# Minibinder design against a HicB-like antitoxin

The target was a bacterial HicB-like antitoxin domain-containing protein.

Target sequence: MKRIIQFHISKGDKYYTAEGVDLPVVTQGKTLDELAVNIQEAVDLHLEGENPADFDIAPNPSVLMNFELPQIHA

Starting binder: SEVARQLHLAEALEELMRSQRRRLRGRASPELERLYARVKELAEAYARRAGDQALFNELMDAWEEANKLYNREAREELARRAAQ

Predicted starting complex, target first:
Amino acid sequence: MKRIIQFHISKGDKYYTAEGVDLPVVTQGKTLDELAVNIQEAVDLHLEGENPADFDIAPNPSVLMNFELPQIHA
Amino acid sequence: SEVARQLHLAEALEELMRSQRRRLRGRASPELERLYARVKELAEAYARRAGDQALFNELMDAWEEANKLYNREAREELARRAAQ
């Protein structure tokens, strides 16, 4: 069972978008702070009333956001 | 891998909408079903035109609208179940 739920984070011109690696969860935010809040809400709602083991997820998992930083000017 | 992630977005959204409908016990409002249909159309269009940033923004705008309404309806459904 996974103890860490991974999300792939990408940045477009309007949104930071999170796609769940371990859950079929998609959400977005205009800032990384907003995105993190939205990820927590989406995961909480997705798992509420469900058995996490049905998704191969341990109880009380943590979230890992995999994000490449925006291009840095040299 | 970027192309693969773009192709998976449409599939991920369809799977998520299916899961959301199940959590609402098939009681999604007509408004929510209309928003889901719009998301599906945009996701299919984006799958055919991957990399189209304007189409991606339209898709994510539609998903945000659908997801906000889902969150409200899901909280109502959970409250109904708790009251029983």

All structures and outcomes here were computed, and none was measured experimentally.

## Trial 1: Arg75Leu

With Arg75Leu in the binder, affinity was predicted to fall. Arg75, on helix 3, had formed a salt bridge with target Glu41, which uncharged leucine could not replace. That loss was a plausible cause, though the variant could not be placed reliably on the target. The starting design remained the template, the best design so far.

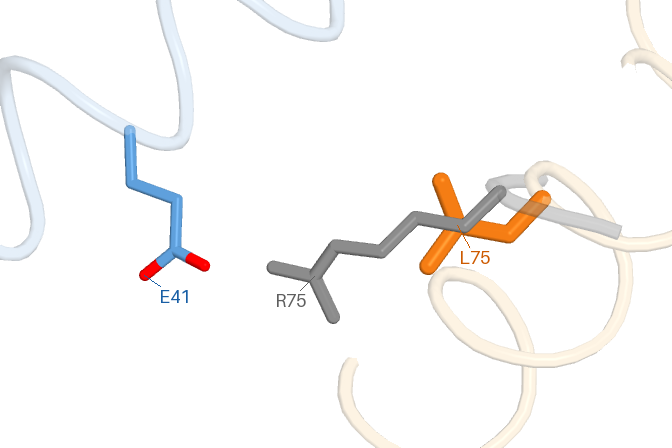
Arg75Leu beside target Glu41, with the old side chain gray, the new one orange and the target blue. In every panel, a dashed line is a polar contact in that particular model; the discussion ignores those that don't recur across predictions.

## Trial 2: Asn57Asp + Asn71Tyr

The Asn57Asp + Asn71Tyr variant had lower predicted affinity than the template. On helix 3, Asn57 had hydrogen-bonded to target Asp13, and Asn71 had rested against target Leu45. Repulsion between aspartates or the bulk of tyrosine might have been responsible, but the new binding geometry was uncertain and neither edit was tried alone.

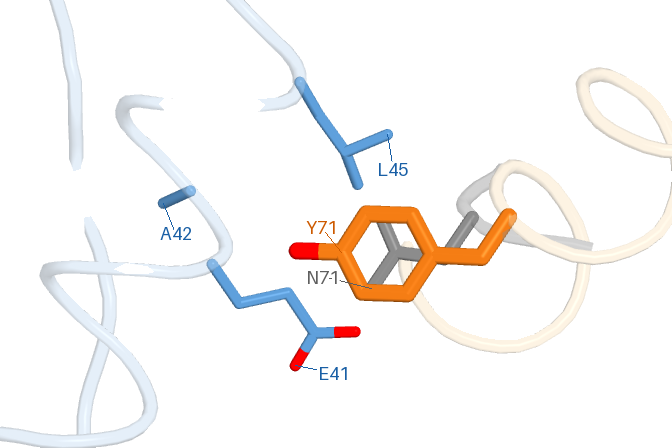
Asn71Tyr with target Glu41, Ala42 and Leu45.

## Trial 3: Gln53Lys + Asn57Tyr

Gln53Lys + Asn57Tyr, in binder helix 3, strongly disfavored modelled binding. Both original residues had met target Asp13, Gln53 by packing and Asn57 by a hydrogen bond. Although lysine could in principle complement an aspartate, no dependable complex emerged to show what either replacement did.

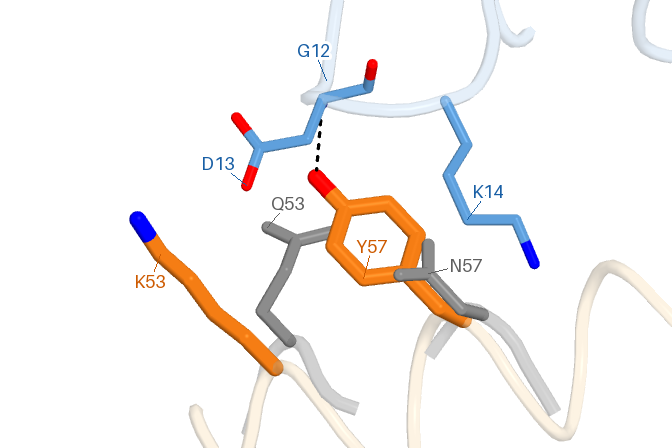
Gln53Lys + Asn57Tyr with target Gly12, Asp13 and Lys14.

## Trial 4: Leu9Val

Leu9Val was predicted to be strongly affinity-enhancing and was carried forward. On helix 1, leucine had leaned on target Val26, whereas valine met the target strand at Thr17 and Glu19. Binder Arg5 gained contact with target Ser10, and binder His8 and Arg23 formed hydrogen bonds to target Glu19 and His46, respectively. The shorter side chain may have let the whole helix settle more closely.

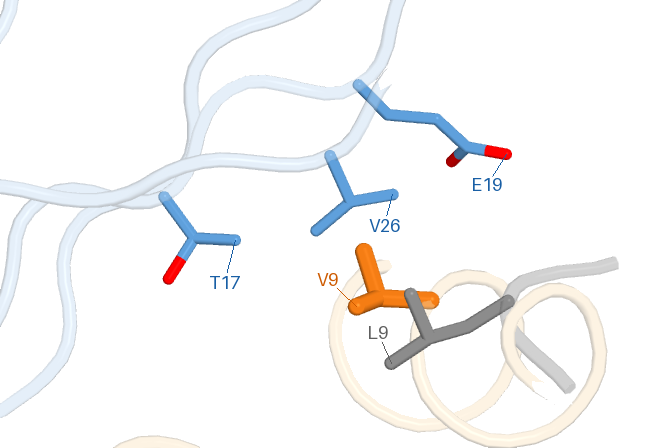
Leu9Val with target Thr17, Glu19 and Val26.

## Trial 5: Asp61Leu

Asp61Leu left the design a much weaker predicted binder. Asp61, on helix 3, had made a salt bridge to target Lys14 while touching and hydrogen-bonding to target Tyr15. Leucine could supply neither polar interaction, which probably explained the drop, although its own position was unresolved.

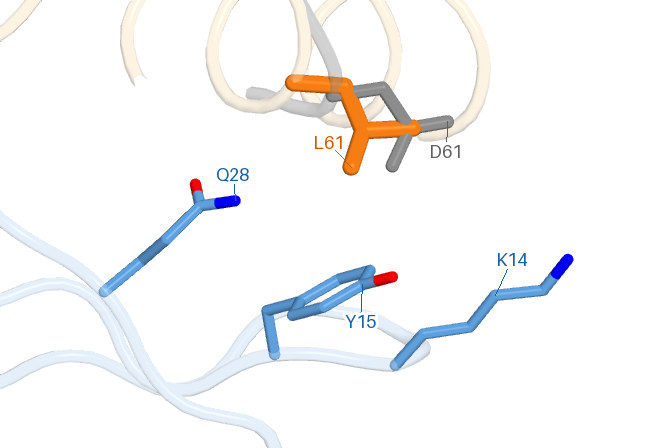
Asp61Leu with target Lys14, Tyr15 and Gln28.

## Trial 6: Arg23His

When the binder carried Arg23His, its computed affinity fell. From helix 1, arginine had hydrogen-bonded to the target backbone at Leu45 and His46 and to the His46 side chain, and had paired with target Glu50. Histidine kept only the packing against His46, and binder Ala74 lost contact with target Leu45. A compact polar ring may have fitted this site poorly.

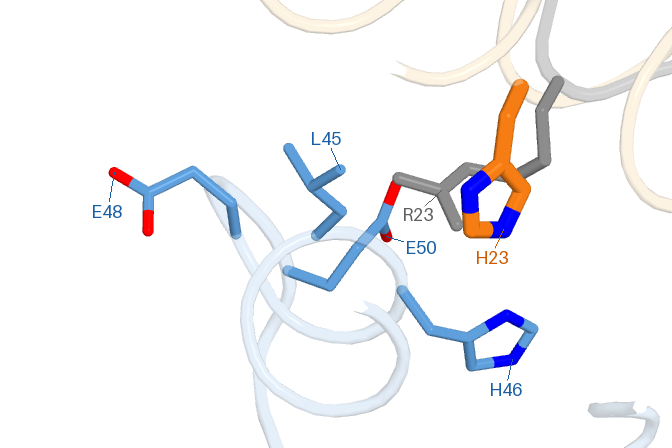
Arg23His with target Leu45, His46, Glu48 and Glu50.

## Trial 7: His8Glu

The His8Glu variant roughly matched the template in predicted affinity and was not kept. Binder His8, on helix 1, had hydrogen-bonded to target Glu19; glutamate instead put a like charge nearby. Binder Arg23 also lost its hydrogen bond to the target His46 side chain. These apparently unfavorable changes did not explain the neutral outcome.

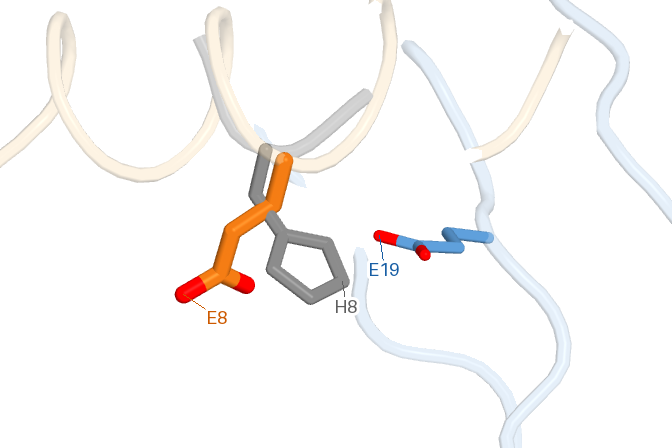
Binder His8Glu beside target Glu19.

## Trial 8: Met60Asp + Asp61Glu

Met60Asp + Asp61Glu, in binder helix 3, was predicted to disfavor binding sharply. Met60 had lain against target Tyr15 and Gln28, with a backbone hydrogen bond to the latter, while Asp61 had engaged target Lys14 and Tyr15. Replacing hydrophobic packing with a charge, or lengthening the neighboring acid, could have disrupted this patch. The modelled arrangement was too uncertain to tell.

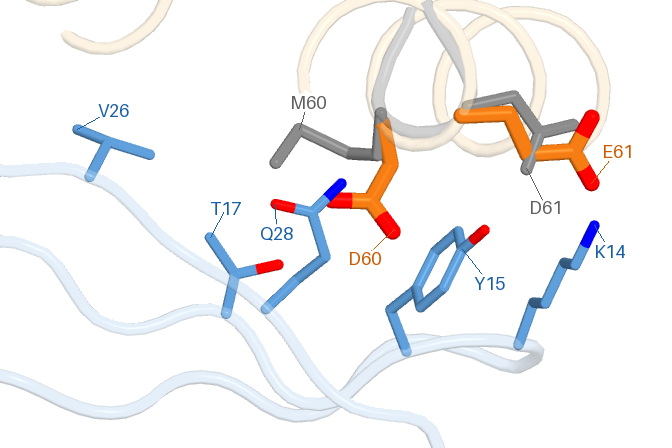
Met60Asp + Asp61Glu laid onto the template's pose, with target Lys14, Tyr15 and Gln28.

## Trial 9: Gln53Arg + Leu78Arg

Gln53Arg + Leu78Arg was computed to be strongly affinity-reducing. Toward opposite ends of helix 3, Gln53 had touched target Asp13 and Leu78 target Glu48. Arginines might have complemented both acids, but the variant had no reliable placement, and the cause stayed unclear.

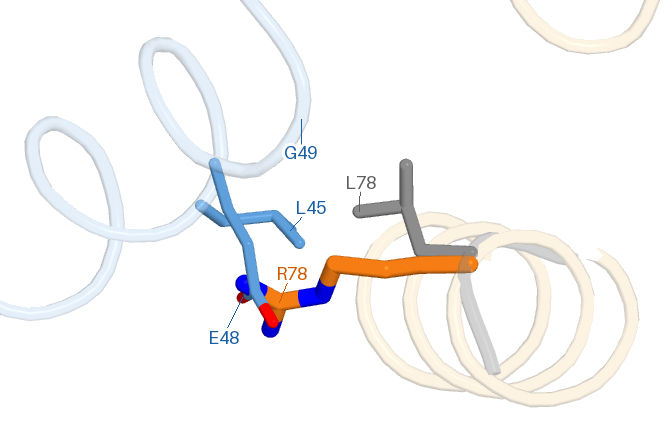
Leu78Arg laid onto the template's pose, with target Leu45, Glu48 and Gly49.

## Trial 10: Glu2Leu + Ala74Arg

Glu2Leu + Ala74Arg made the design a stronger predicted binder, and both edits entered the template. On helix 1, Glu2 had contacted target Ser10 and Lys11, hydrogen-bonding to the latter's backbone; leucine lay against target Gly12 instead. On helix 3, Arg74 kept alanine's contact with target Leu45 and added a salt bridge to target Glu50. Binder His8 gained packing against target Glu19, while binder Arg23 lost a hydrogen bond to target His46. Either edit could have supplied the gain.

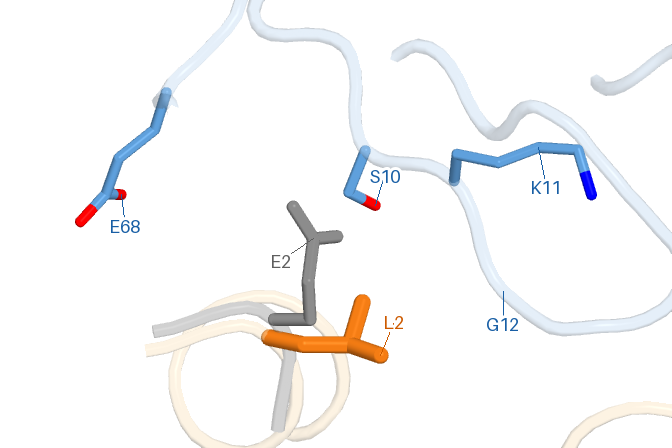
Glu2Leu with target Ser10, Lys11 and Gly12.

## Trial 11: His8Ser + Gln53Arg

With His8Ser + Gln53Arg, the binder's affinity was expected to fall steeply. Binder His8 had touched and hydrogen-bonded to target Glu19 from helix 1, whereas Gln53 on helix 3 had only grazed target Gly12 and Asp13. The new contacts could not be established, and this pair alone did not separate the two effects.

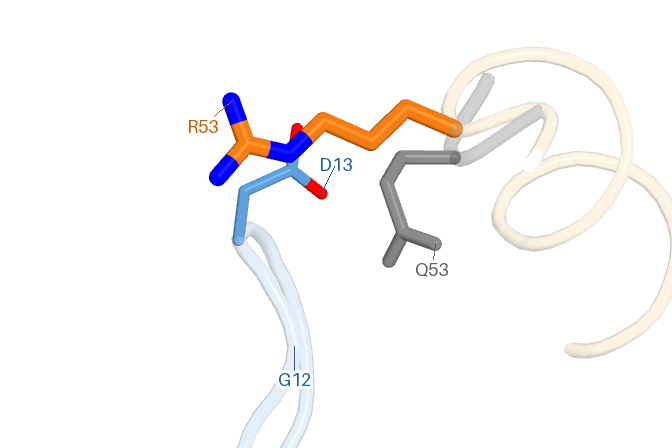
Gln53Arg laid onto the template's pose, with target Gly12 and Asp13.

## Trial 12: Glu64Asp + Arg74Leu

The Glu64Asp + Arg74Leu variant had about the same computed affinity as the template, which stayed unchanged. On helix 3, Glu64 had hydrogen-bonded to target Tyr15 while close to the like charge of target Glu34; the shorter aspartate touched target Gln28. Leu74 retained contact with target Leu45 but gave up the Glu50 salt bridge. New hydrogen bonds from binder Arg23 to the target backbone at Leu45 and Glu48 may have compensated.

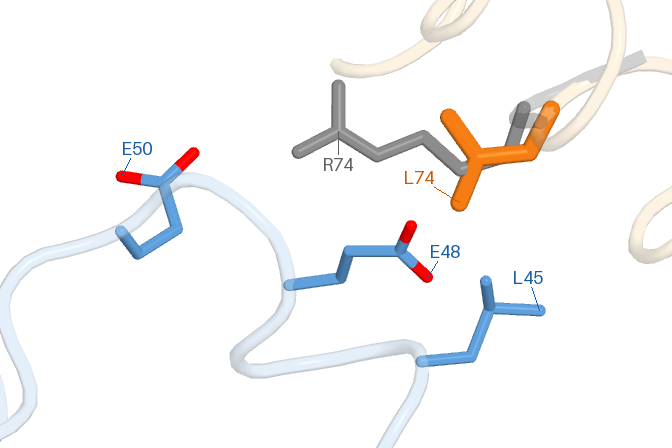
Arg74Leu with target Leu45, Glu48 and Glu50.

## Trial 13: His8Ser

His8Ser, in binder helix 1, strongly disfavored predicted binding. This edit alone could therefore have accounted for trial 11. Serine may have been too short to reach target Glu19, though no trustworthy complex confirmed it. Since glutamate had been tolerated in an earlier template, lost size seemed a likelier cause than the lost hydrogen bond alone.

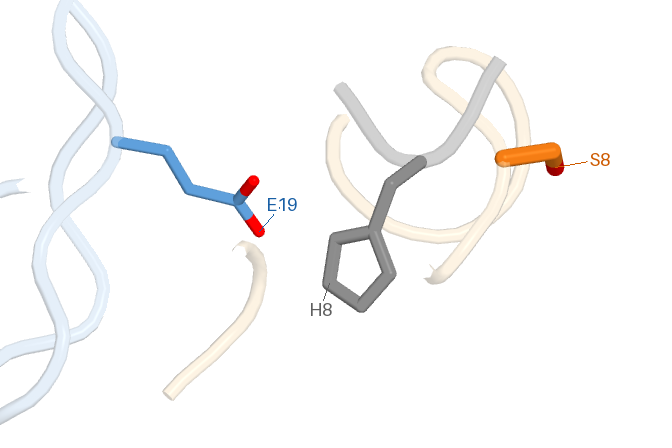
Binder His8Ser laid onto the template's pose, beside target Glu19.

## Trial 14: Arg23Glu + Arg74Glu

Arg23Glu + Arg74Glu was predicted to be roughly affinity-neutral and was not adopted. Both arginines, on helices 1 and 3, had formed salt bridges with target Glu50. Glu23 lost contact with target His46 but still touched Glu50 despite their like charges. Glu74 stayed against target Leu45, and binder Leu78 gained contact with target Gly49. Packing appeared to matter more here than charge pairing.

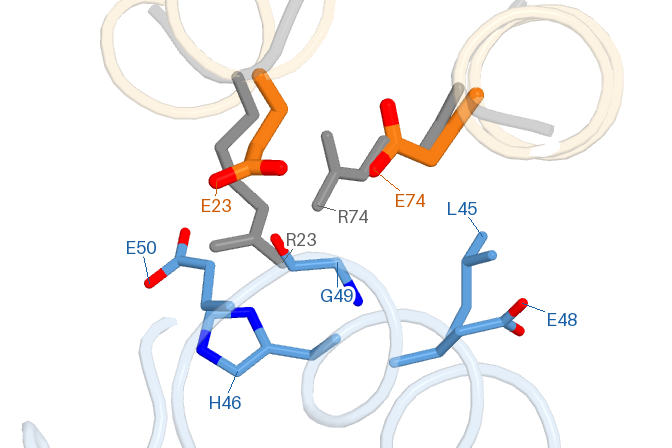
Arg23Glu + Arg74Glu with target Leu45, His46, Gly49 and Glu50.

## Trial 15: Arg5Pro + Leu13Val

Arg5Pro + Leu13Val left the design a far weaker binder in the prediction. Arg5 had rested on target His8 and Ser10, while proline only brushed Ser10. Val13 kept leucine's contact with target Val26. Binder Val9 lost contact with target Glu19, and binder Asn67 gained a hydrogen bond to the Val26 backbone. Proline may have distorted helix 1, which carried both edits, but a cost from the smaller Val13 could not be excluded.

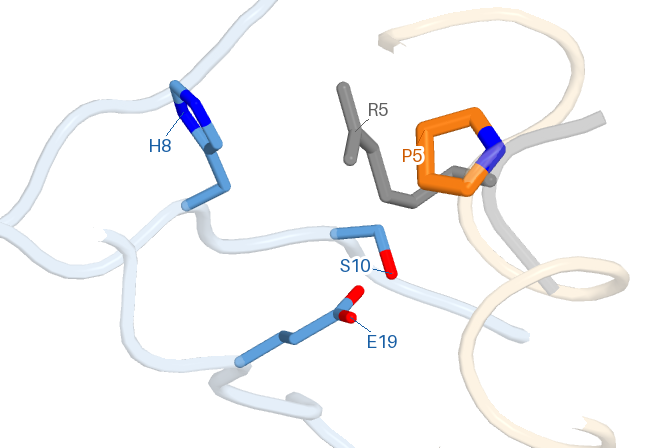
Arg5Pro with target His8, Ser10 and Glu19.

## Trial 16: His8Lys + Leu16Val

When the binder carried His8Lys + Leu16Val, its predicted affinity rose, and both helix 1 edits were kept. Lys8 only skimmed target Glu19, losing histidine's hydrogen bond, while Val16 preserved leucine's contacts with target Pro24, Val25 and Val26. Binder Ala12 replaced Val9 against Glu19, binder Ser19 reached Pro24, and binder Arg23 regained a hydrogen bond to target His46. A smaller residue on this hydrophobic patch may have eased the helix closer, but neither edit was isolated.

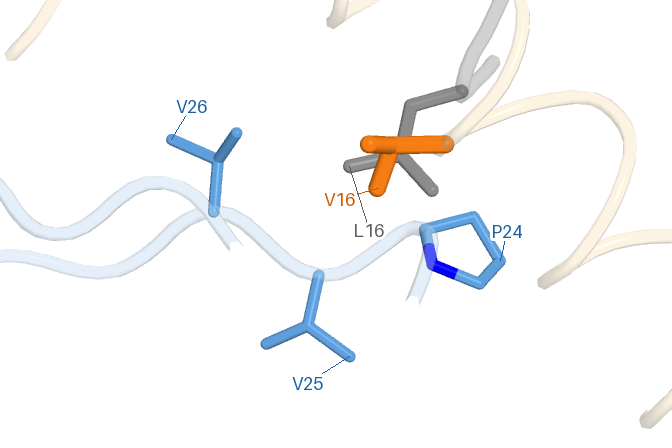
Leu16Val with target Pro24, Val25 and Val26.

## Trial 17: Leu2Tyr + Arg5His

The Leu2Tyr + Arg5His variant was about level with the template in modelled affinity and was set aside. Early in helix 1, tyrosine touched target Gly12 as leucine had. His5 kept arginine's contacts with target His8 and Ser10, added target Ile9, and hydrogen-bonded to Ser10 and the His8 backbone. Binder Lys8 replaced Ala12 against target Glu19, and binder Gln53 met target Asp13. The extra interactions brought no clear net benefit.

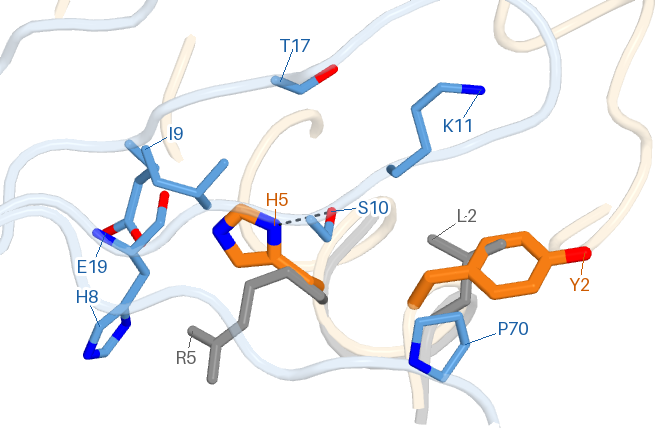
Leu2Tyr + Arg5His with target His8, Ile9, Ser10 and Lys11.

## Trial 18: Ser19Val + Lys40Arg

Ser19Val + Lys40Arg had little influence on predicted binding, so the template stood. On helix 1, valine met target Pro24 as serine had. Position 40, on helix 2, made no consistent target contact with either side chain. Binder Val16 lost contact with target Val26, and binder Arg74 lost a hydrogen bond to the target Leu45 backbone, without evident net cost.

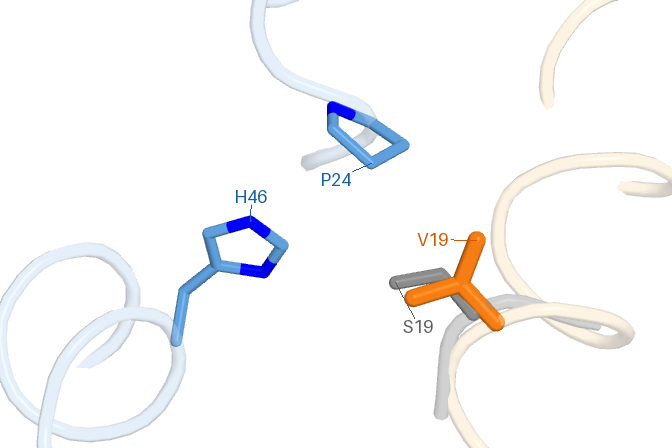
Ser19Val with target Pro24 and His46.

## Trial 19: Arg23Leu

Arg23Leu made the design a stronger predicted binder and was kept. Late in helix 1, leucine preserved the packing against target His46 and Glu50 while giving up arginine's hydrogen bonds to His46. Together with histidine's decline and the tolerance of glutamate in a paired edit, this suggested that aliphatic packing suited the site and positive charge was dispensable.

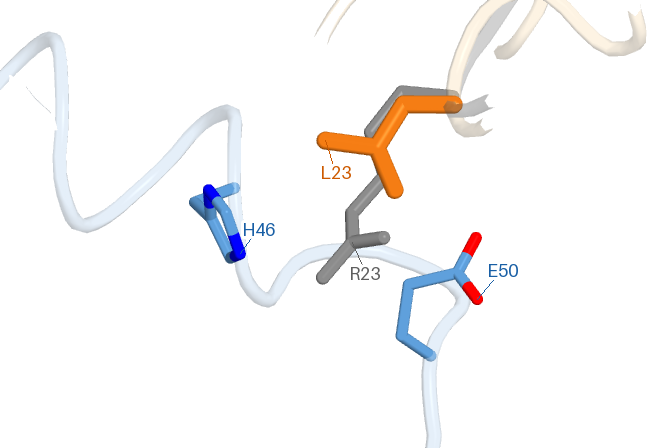
Arg23Leu with target His46 and Glu50.

## The best design

The best design came from trial 19 and carried Glu2Leu + His8Lys + Leu9Val + Leu16Val + Arg23Leu + Ala74Arg. It was predicted to bind far better than the start, with a confidently modelled interface.

Final sequence: SLVARQLKVAEALEEVMRSQRRLLRGRASPELERLYARVKELAEAYARRAGDQALFNELMDAWEEANKLYNRERREELARRAAQ

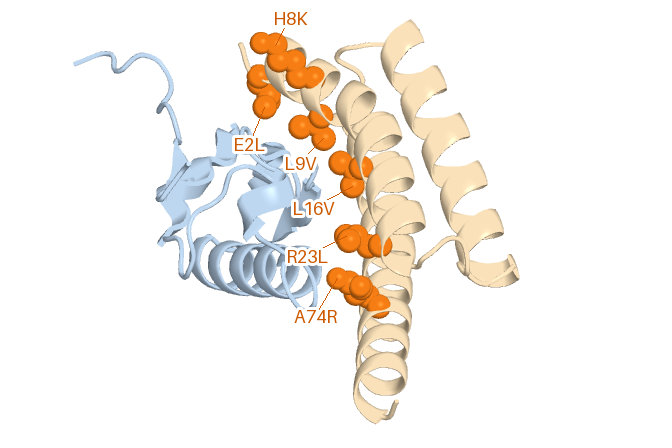
The whole final complex, with the target pale blue, the binder pale orange and side chains differing from the start as orange spheres.

## What the predictions favored

On binder helix 1, the predictions favored compact hydrophobic residues: Val9, Leu13 and Val16 against target Thr17 and Pro24 to Val26, and Leu23 against target His46 and Glu50. Only Leu9Val and Arg23Leu earned individual credit, since the other retained edits came in pairs.

On helix 3, they favored keeping Met60 against target Tyr15 and Gln28, Asp61 paired with target Lys14 and Tyr15, and Arg75 paired with target Glu41. Binder Trp63 touched target Val26 and hydrogen-bonded to its backbone, but was never varied. Binder positions 2, 19, 64 and 74 tolerated alternatives within paired edits.

The binder edits to avoid were serine at position 8, histidine at 23, and leucine at 61 or 75. Proline at 5, valine at 13, aspartate at 60, glutamate at 61 and the replacements tried at 53, 57, 71 and 78 also warranted caution, though they appeared only in pairs that lowered predicted affinity.